Mutating a minibinder against a cytochrome c domain-containing protein

The target is a cytochrome c domain-containing protein from Streptomycetaceae, or possibly one domain of it.

Target sequence: MRLPAEAVDGTVLIEVVRLSGLPAGRDDPYPGTVAAHWAGSDAAAALSLMASLPGSEQHRCGFSPGWSVRAYDEHLGAALFEAAFCFTCHEVRMRGTAVPPALATQYFDPESTQAQNLLSLFRGAHA

Starting minibinder sequence: MSRYARRLERLARSLERFVRRSRRSGHPNAETMAAIAKHIARLSRKLMRKPKTTKAEREHAENVIRRIEALLAL

The two are predicted to dock like this:
Amino acid sequence: MRLPAEAVDGTVLIEVVRLSGLPAGRDDPYPGTVAAHWAGSDAAAALSLMASLPGSEQHRCGFSPGWSVRAYDEHLGAALFEAAFCFTCHEVRMRGTAVPPALATQYFDPESTQAQNLLSLFRGAHA
Amino acid sequence: MSRYARRLERLARSLERFVRRSRRSGHPNAETMAAIAKHIARLSRKLMRKPKTTKAEREHAENVIRRIEALLAL
């Protein structure tokens, strides 16, 4: 998948969130429980894995995300971006001031090794 | 208000100790934690100098504290 390059370069910490639903409003984060933090090289490895996801065709599906990542710079304030992953829909939706509209909704190949690895990484975060 | 500044100062010191240990052992996240500690210490000094803070500044400090505490619990 394509990531916003400047926000990726600024990321020092990722919060991994197991989602419980959809946001109440456009400015609200995806609701859920923080399952893990990935810092430094762990954050970089996770972003590299996400960037390596093979694309797939758009299709109709009720977006039902199970996991999100919130990326932060060293100020630990507002997230640089949030990416919510629906493995049922093989769809990812990104939000943040650094996220261009062209990158906001993307589709990935759920049968790829990269998608399977990413799902395993999410599931391992809350073991 | 000084409560947030003092708490951030204590957390920055805890991160600096973690950074020193991590550098000696070659831990791959040491420099990331050093960058975080630097910015937290700067935020603490900024809040210490201000007689009044906005709601947004307090919410920001609370969020930062929560994230550092979560990191240190690992």
């Amino acid at each position: 998948m394509r990531l916003p390059a400047e926000a990726v370069d600024g990321t020092v910490l990722i919060e991994v969130v197991r989602l419980s639903g959809l946001p109440a409003g456009r400015d609200d984060p995806y609701p859920g429980t923080v399952a893990a933090h990935w810092a430094g090289s762990d954050a970089a490895a996770a972003l590299s894995l996400m960037a390596s996801l093979p694309g797939s065709e758009q299709h109709r599906c009720g977006f039902s995300p199970g996991w999100s990542v919130r990326a932060y710079d060293e100020h630990l304030g507002a997230a640089l971006f949030e990416a919510a992953f629906c493995f049922t829909c093989h769809e990812v939706r990104m939000r943040g001031t650094a996220v261009p509209p062209a990158l906001a909704t993307q589709y990935f190949d759920p049968e790829s090794t990269q998608a399977q690895n990413l799902l395993s990484l999410f599931r391992g975060a809350h073991a | 208000m000084s409560r947030y500044a003092r708490r951030l100062e204590r957390l920055a010191r805890s991160l600096e100790r973690f950074v020193r240990r991590s550098r000696r052992s070659g831990h791959p996240n040491a420099e990331t934690m050093a960058a975080i500690a630097k910015h937290i210490a700067r935020l603490s000094r900024k809040l210490m100098r201000k007689p009044k803070t906005t709601k947004a500044e307090r919410e920001h400090a609370e969020n930062v504290i929560r994230r550092i505490e979560a990191l240190l619990a690992l």

All structures and binding outcomes here are computed predictions, not measurements.

Round 1. The starting design is the first template, the best design so far on which mutations are made. Is complex formation favoured or disfavoured by mutating its Arg67 to Glu?

Prediction: Strongly disfavoured. Arg67, on helix 3, forms a salt bridge with target Glu15, packs against target Tyr72 and Leu76, and hydrogen-bonds to Tyr72 and the backbone of target Leu76 and Gly77. With glutamate, no reliable complex emerges, plausibly because a negative charge would now face Glu15. The template stays.

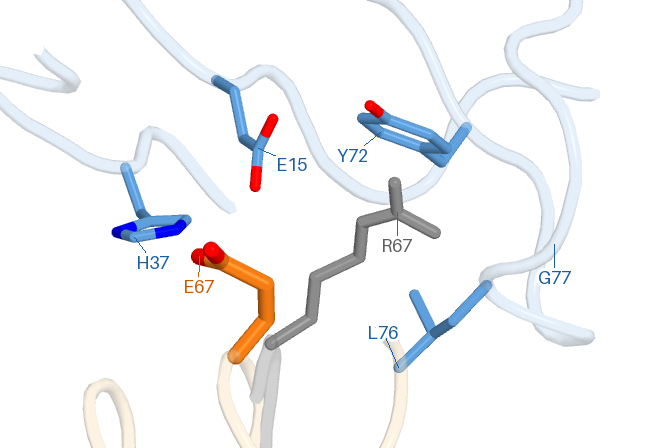
Arg67 to Glu is overlaid on the template's pose, with the old side chain grey, the new one orange, and target Glu15, His37, Tyr72, Leu76 and Gly77 blue. Dashes in these pictures mark polar contacts in a single prediction; the text goes by what most predictions agree on, which may be fewer bonds.

Round 2. Would Arg67 to Lys tighten or loosen the grip on the target?

Prediction: Neither, likely. Lysine loses the salt bridge and the hydrogen bonds to target Tyr72 and Gly77, but lies against target Leu13, Glu15, Tyr72 and Leu76 and still bonds to the Leu76 backbone. A long, positive side chain may be enough here. The template keeps arginine.

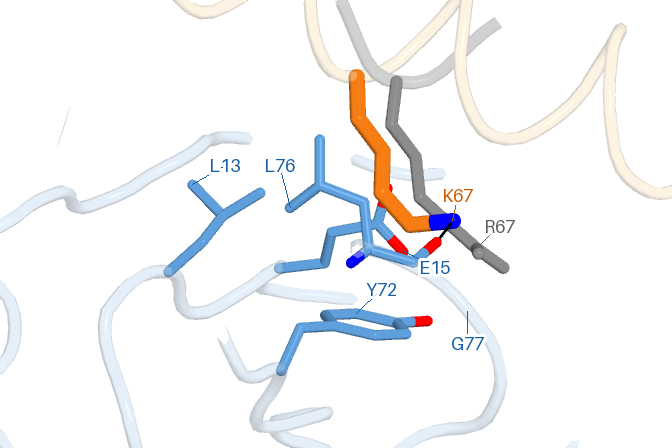
Arg67 to Lys is shown with target Leu13, Glu15, Tyr72, Leu76 and Gly77.

Round 3. Is Leu71 to Ile bad news for binding?

Prediction: No, it is neutral news for modelled binding. Leu71, on helix 3, rests on target Leu13 and His37, whereas isoleucine reaches only Leu13. Its similar size and hydrophobicity may explain the tolerance. The template is unchanged.

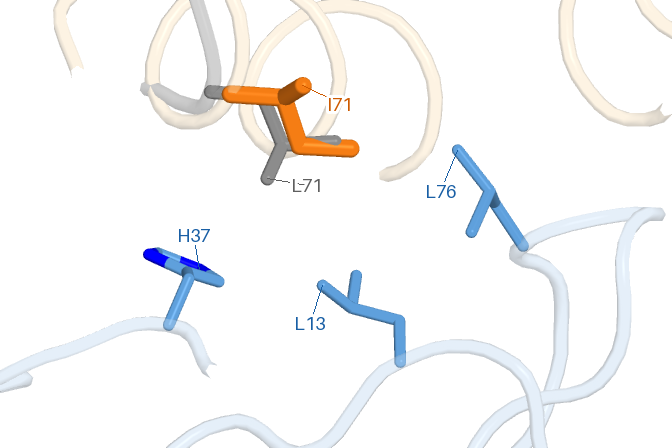
Leu71 to Ile is shown with target Leu13, His37 and Leu76.

Round 4. Where does a variant with Ile36 to Phe and Arg67 to Gln stand relative to the template?

Prediction: Far behind, with no dependable placement on the target. In the template, Ile36 on helix 2 fits against target Val12, Glu74 and Leu76. Phenylalanine may crowd that spot, and neutral glutamine cannot replace the salt bridge to target Glu15. Either could be responsible, and both are dropped.

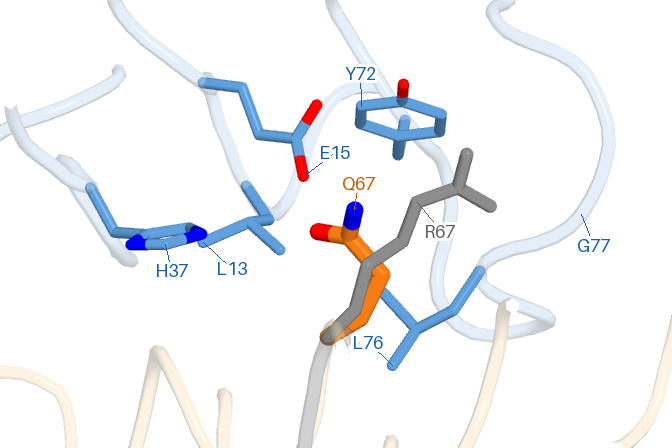
Arg67 to Gln is overlaid on the template's pose near target Glu15, Tyr72 and Leu76.

Round 5. Is Ala35 to Asn expected to increase affinity for the target?

Prediction: Yes, an increase is expected. This helix 2 position only grazes target Glu74, both before and after. A polar amide may suit that acidic neighbour better than a methyl group, but the contacts do not explain the gain. Asn35 joins the template.

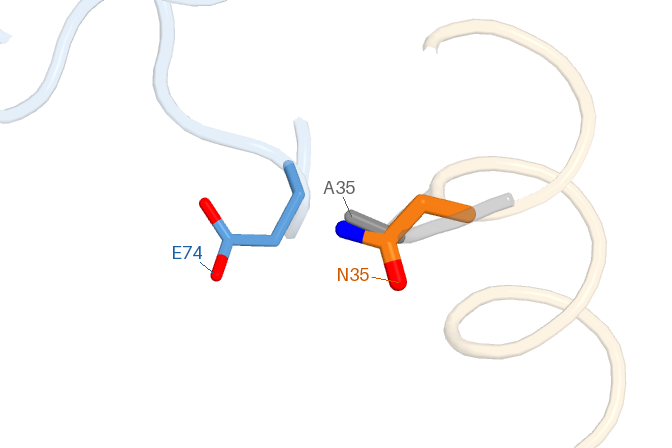
Ala35 to Asn is shown with target Glu74.

Round 6. Is complex formation favoured or disfavoured by His39 to Ile together with Leu74 to Asn?

Prediction: Disfavoured. On helix 2, isoleucine keeps histidine's packing against target Glu74 and His75. The binder's terminal Leu74 lies on target Val34, Ala35 and Ala36, whereas asparagine merely brushes target His37. Binder Asn29 also loses its hydrogen bond to target Asp42, although binder Arg67 and Ile68 gain contacts. Lost hydrophobic packing is a possible cause, but neither mutation is tested alone. Neither is kept.

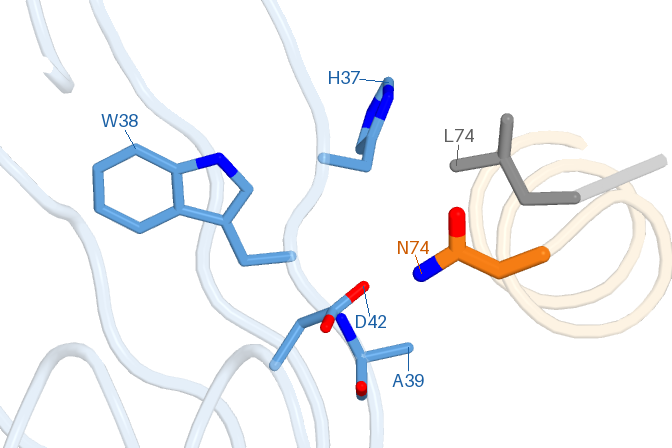
Leu74 to Asn is shown near target His37, Trp38, Ala39 and Asp42, with the old binder overlaid on the new pose.

Round 7. Would Thr32 to Val tighten or loosen the grip?

Prediction: Probably neither. Thr32, on helix 2, touches target Val12 and Gly40, and valine retains the Val12 contact. The two side chains have nearly the same shape, which suggests that the hydroxyl contributes little. Threonine stays.

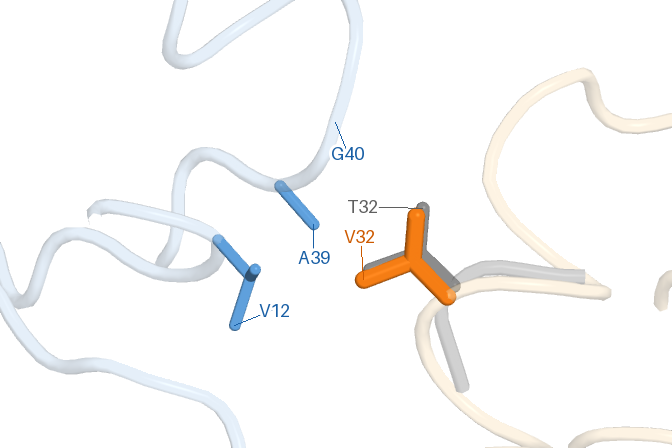
Thr32 to Val is shown with target Val12, Ala39 and Gly40.

Round 8. Is Ile68 to Leu combined with Leu71 to Ile bad news for binding?

Prediction: No, good news: predicted binding rises. On helix 3, Ile68 hardly reaches target Leu76, while leucine settles against it. Ile71 contacts target Leu13 and His37, where this template's Leu71 meets only His37. Binder Arg67 gains a salt bridge to target Glu15, loses its bonds to the target backbone and comes near the like-charged target Arg70.

Since Leu71 to Ile alone is neutral on the earlier template, a closer hydrophobic fit by Leu68 is the likelier cause, though the two may cooperate. Both enter the template.

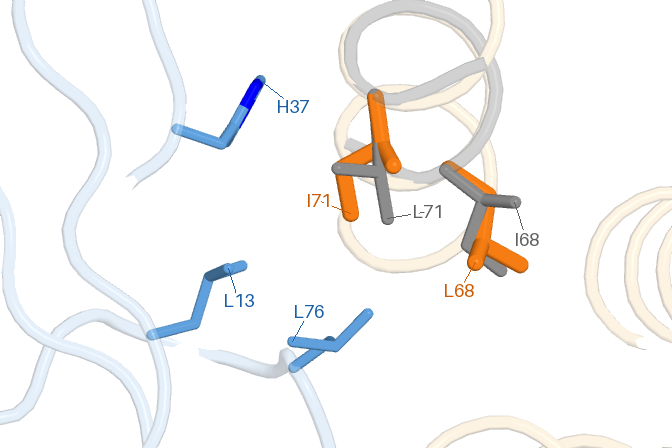
Ile68 to Leu and Leu71 to Ile are shown with target Leu13, His37 and Leu76.

Round 9. Where does a variant with Asn29 to Trp and Ala70 to Thr stand against the template?

Prediction: Level with it. Asn29, on helix 2, touches target Ala39 and hydrogen-bonds to its backbone and to target Asp42. Tryptophan preserves these interactions and adds packing with target His37 and Trp38. On helix 3, Ala70 skims target Glu15 and His37, while threonine sits against target Val34 and His37. Binder Arg67 loses its packing with Glu15. The added surface brings no net benefit, and the template stays.

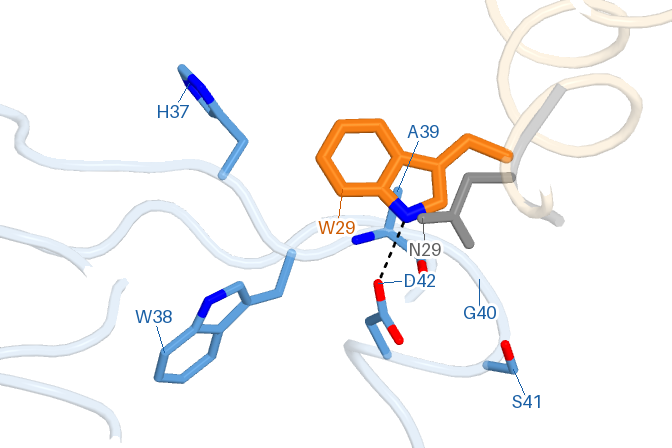
Asn29 to Trp is shown with the target stretch from His37 to Asp42.

Round 10. Are Arg67 to Phe and Ile71 to His together expected to increase affinity?

Prediction: No, a large decrease is expected, and no credible bound arrangement appears. Phenylalanine cannot supply arginine's salt bridge to target Glu15 or its hydrogen bond to target Tyr72. Histidine would put a polar ring where isoleucine meets target Leu13 and His37. Both may contribute, and both are discarded.

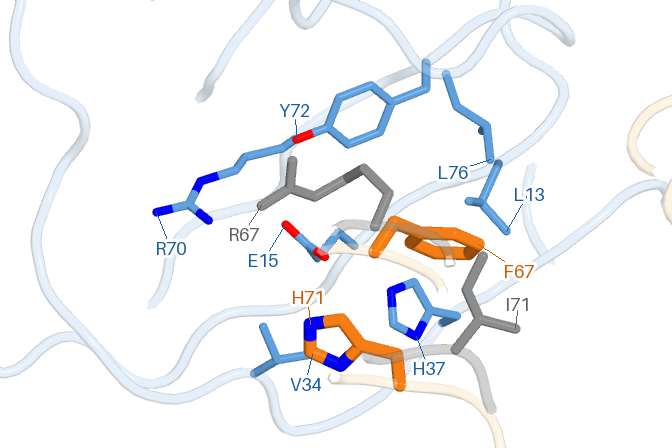
Arg67 to Phe and Ile71 to His are overlaid on the template's pose near target Leu13, Glu15, His37 and Tyr72.

Round 11. Is complex formation favoured or disfavoured by Thr32 to Asp with Ile71 to Ala?

Prediction: Heavily disfavoured, leaving the binder's position uncertain. Aspartate would bring a charge to the spot where Thr32 touches target Gly40, and alanine is probably too short to replace isoleucine against target Leu13 and His37. Their effects cannot be separated, and the template is retained.

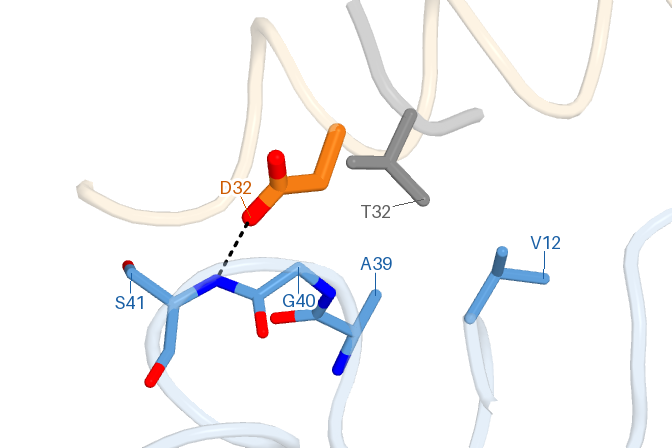
Thr32 to Asp is shown with target Val12, Ala39, Gly40 and Ser41.

Round 12. Would Ala12 to Leu tighten or loosen the grip?

Prediction: Loosen it greatly, with no trustworthy complex modelled. Ala12, on helix 1, has no consistent contact with the target, so contacts do not explain the loss. The larger leucine might disturb how the binder's own helices fit together. Alanine stays.

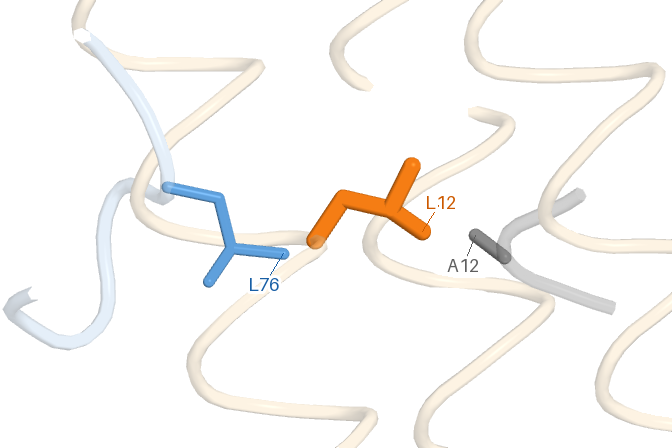
Ala12 to Leu is overlaid on the template's pose, with target Leu76 drawn.

Round 13. Is Asn35 to Gly bad news for binding?

Prediction: Yes, predicted binding suffers. The faint contact with target Glu74 disappears, binder Arg67 stops packing against target Glu15, and binder Leu74 leaves target Ala36. Glycine's flexibility tends to destabilise helices, which could account for these more distant changes. The template keeps Asn35.

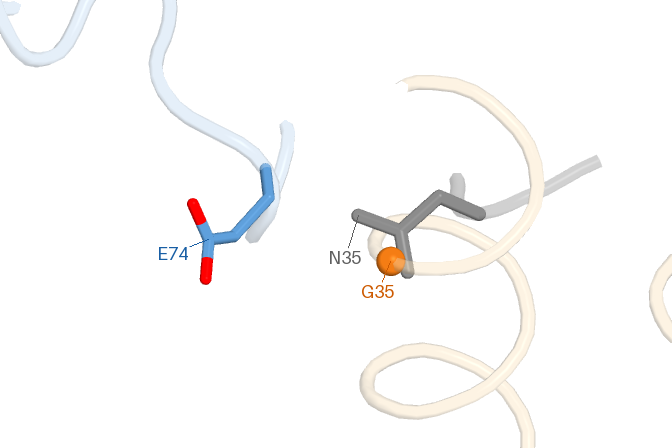
Asn35 to Gly is shown with target Glu74.

Round 14. Where does a variant with Ile36 to Arg and Leu74 to Glu stand relative to the template?

Prediction: Far behind, without a convincing docked structure. Ile36 ordinarily nestles against target Val12, Glu74 and Leu76, and binder Leu74 against target Ala36. Both mutations put charge onto largely nonpolar contacts, where shedding water is probably costly. Neither is carried forward.

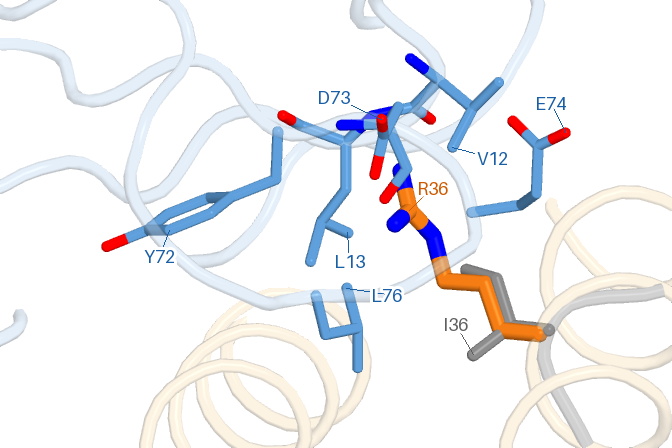
Ile36 to Arg is overlaid on the template's pose near target Val12, Glu74 and Leu76.

Round 15. Is Thr54 to Glu with Leu68 to Ile expected to increase affinity?

Prediction: No, a decrease is expected. Position 54, in a loop, makes no lasting target contact in either form, while restoring Ile68 reduces the packing against target Leu76 to a graze. Binder Asn35 gains a hydrogen bond to target Glu74, but binder Asn29 loses its bonds to target Ala39 and Asp42. This fits the preference for Leu68 inferred in round 8, although Glu54 may share the blame. The template stays.

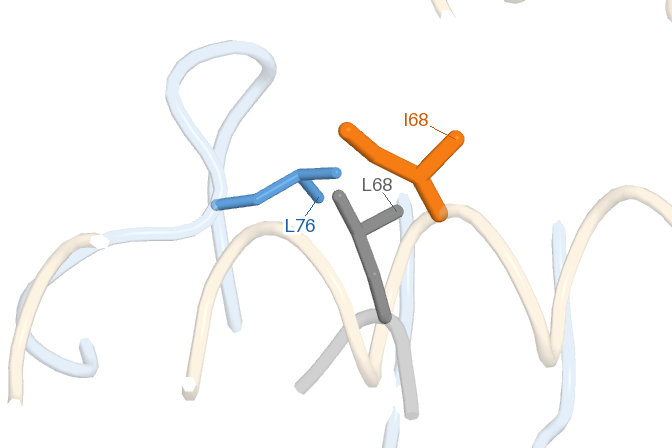
Leu68 to Ile is shown with target Leu76.

Round 16. Is complex formation favoured or disfavoured by Arg67 to Phe with Ala70 to Leu?

Prediction: Strongly disfavoured. Phe67 lies against target Leu13, Glu15, His37, Tyr72 and Leu76, and Leu70 replaces alanine's light touch with packing against target Val34 and His37. Binder His60 also gains contacts. However, arginine's salt bridge and hydrogen bond vanish, and binder Leu68, Ile71 and Leu74 lose their packing with target Leu76, Leu13 and Ala36, respectively. Extra bulk apparently cannot make up for these losses, and both mutations are dropped.

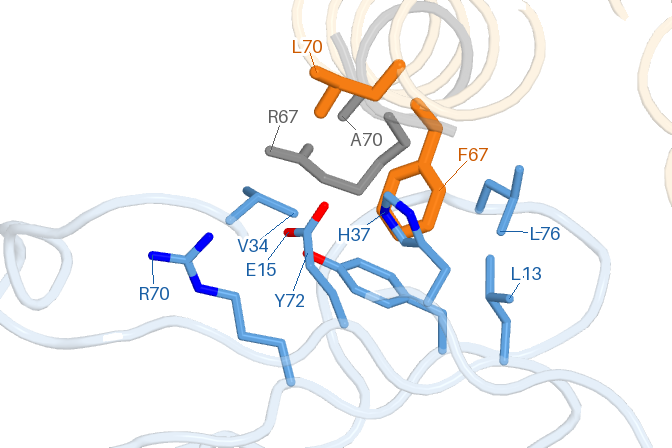
Arg67 to Phe and Ala70 to Leu are shown with target Glu15, Val34, His37, Tyr72 and Leu76.

Round 17. Would Glu16 to Arg with His27 to Asp tighten or loosen the grip?

Prediction: Tighten it, as modelled. Neither position 16 on helix 1 nor position 27 in a loop steadily touches the target, before or after. Binder Asn29 gains packing against target Gly40, which hardly explains the result. The altered charges might stabilise the binder or adjust its approach. Both mutations join the template.

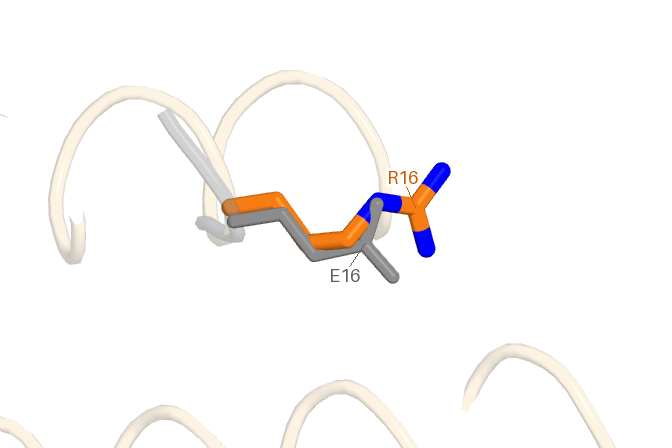
Glu16 to Arg is shown with no target residue near enough to draw.

Round 18. Is His39 to Leu with Val64 to Leu bad news for binding?

Prediction: Yes, predicted binding suffers badly, and no reliable complex is found. Binder His39 normally leans on target Glu74 and His75, and Val64 on helix 3 meets target Leu76. Leucine may suit the polar pair poorly at 39, or be too large at 64. The template is unchanged.

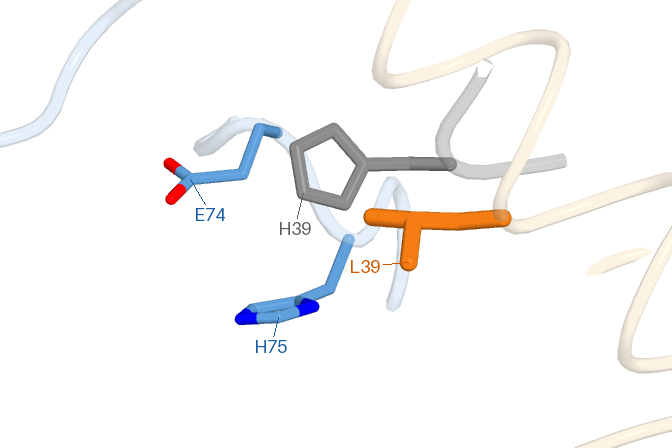
His39 to Leu is shown with target Glu74 and His75.

Round 19. Where does a variant with Glu31 to Lys and Ile65 to Glu stand against the template?

Prediction: About level. Position 31 on helix 2 and position 65 on helix 3 lack persistent target contacts in either version, which may be why the charge changes are tolerated. Binder Met33 gains contact with target Ala39, while binder Asn29 loses contact with target Gly40. Neither mutation is adopted.

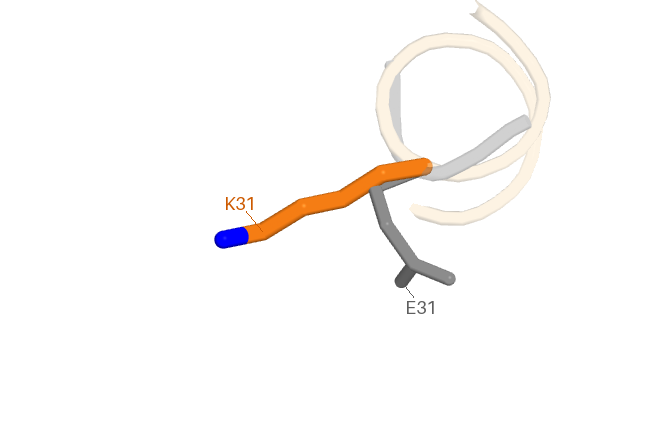
Glu31 to Lys is shown with no target residue near enough to draw.

The best design overall is the template from round 17, carrying Glu16 to Arg, His27 to Asp, Ala35 to Asn, Ile68 to Leu and Leu71 to Ile. Its predicted binding is far better than that of the start, and its interface is modelled with confidence.

Final sequence: MSRYARRLERLARSLRRFVRRSRRSGDPNAETMANIAKHIARLSRKLMRKPKTTKAEREHAENVIRRLEAILAL

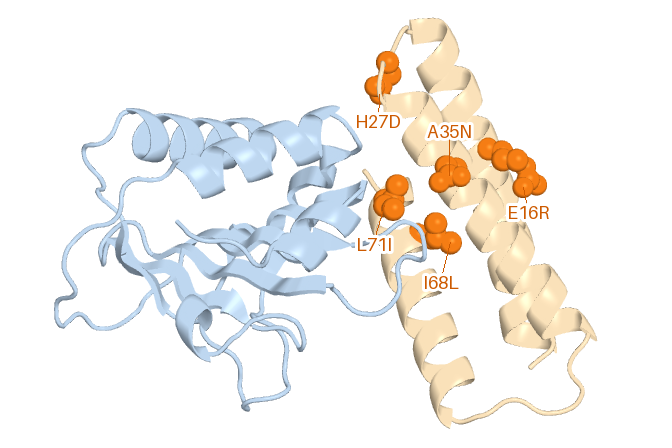
The final complex is shown with the target pale blue, the binder pale orange and the side chains that differ from the start as orange spheres.

The predictions favour a binder that surrounds target Leu76 with well-fitted aliphatic side chains: Ile36, Val64 and Leu68, with leucine apparently preferable to isoleucine at 68. Isoleucine or leucine at binder position 71 covers target Leu13 and His37, and binder Leu74 extends the packing to target Ala36. Position 67 appears to need a long, positive side chain beside target Glu15 and Tyr72. Arginine and lysine fare alike, while every variant with glutamate, glutamine or phenylalanine there fares far worse, although of those three only glutamate is tested alone.

On helix 2, the predictions favour a hydrogen-bonding residue at 29 facing target Ala39, Ser41 and Asp42, a small branched residue at 32 near target Val12, and asparagine over alanine or glycine at 35. They support keeping binder His39 against target Glu74 and His75, and keeping binder Arg16 and Asp27 as a pair despite their lack of direct contact. They argue against leucine at binder position 12 and, on the less certain evidence of paired mutations, against charge at 32, 36 or 74, a small or polar residue at 71, and extra bulk at 36 or 64.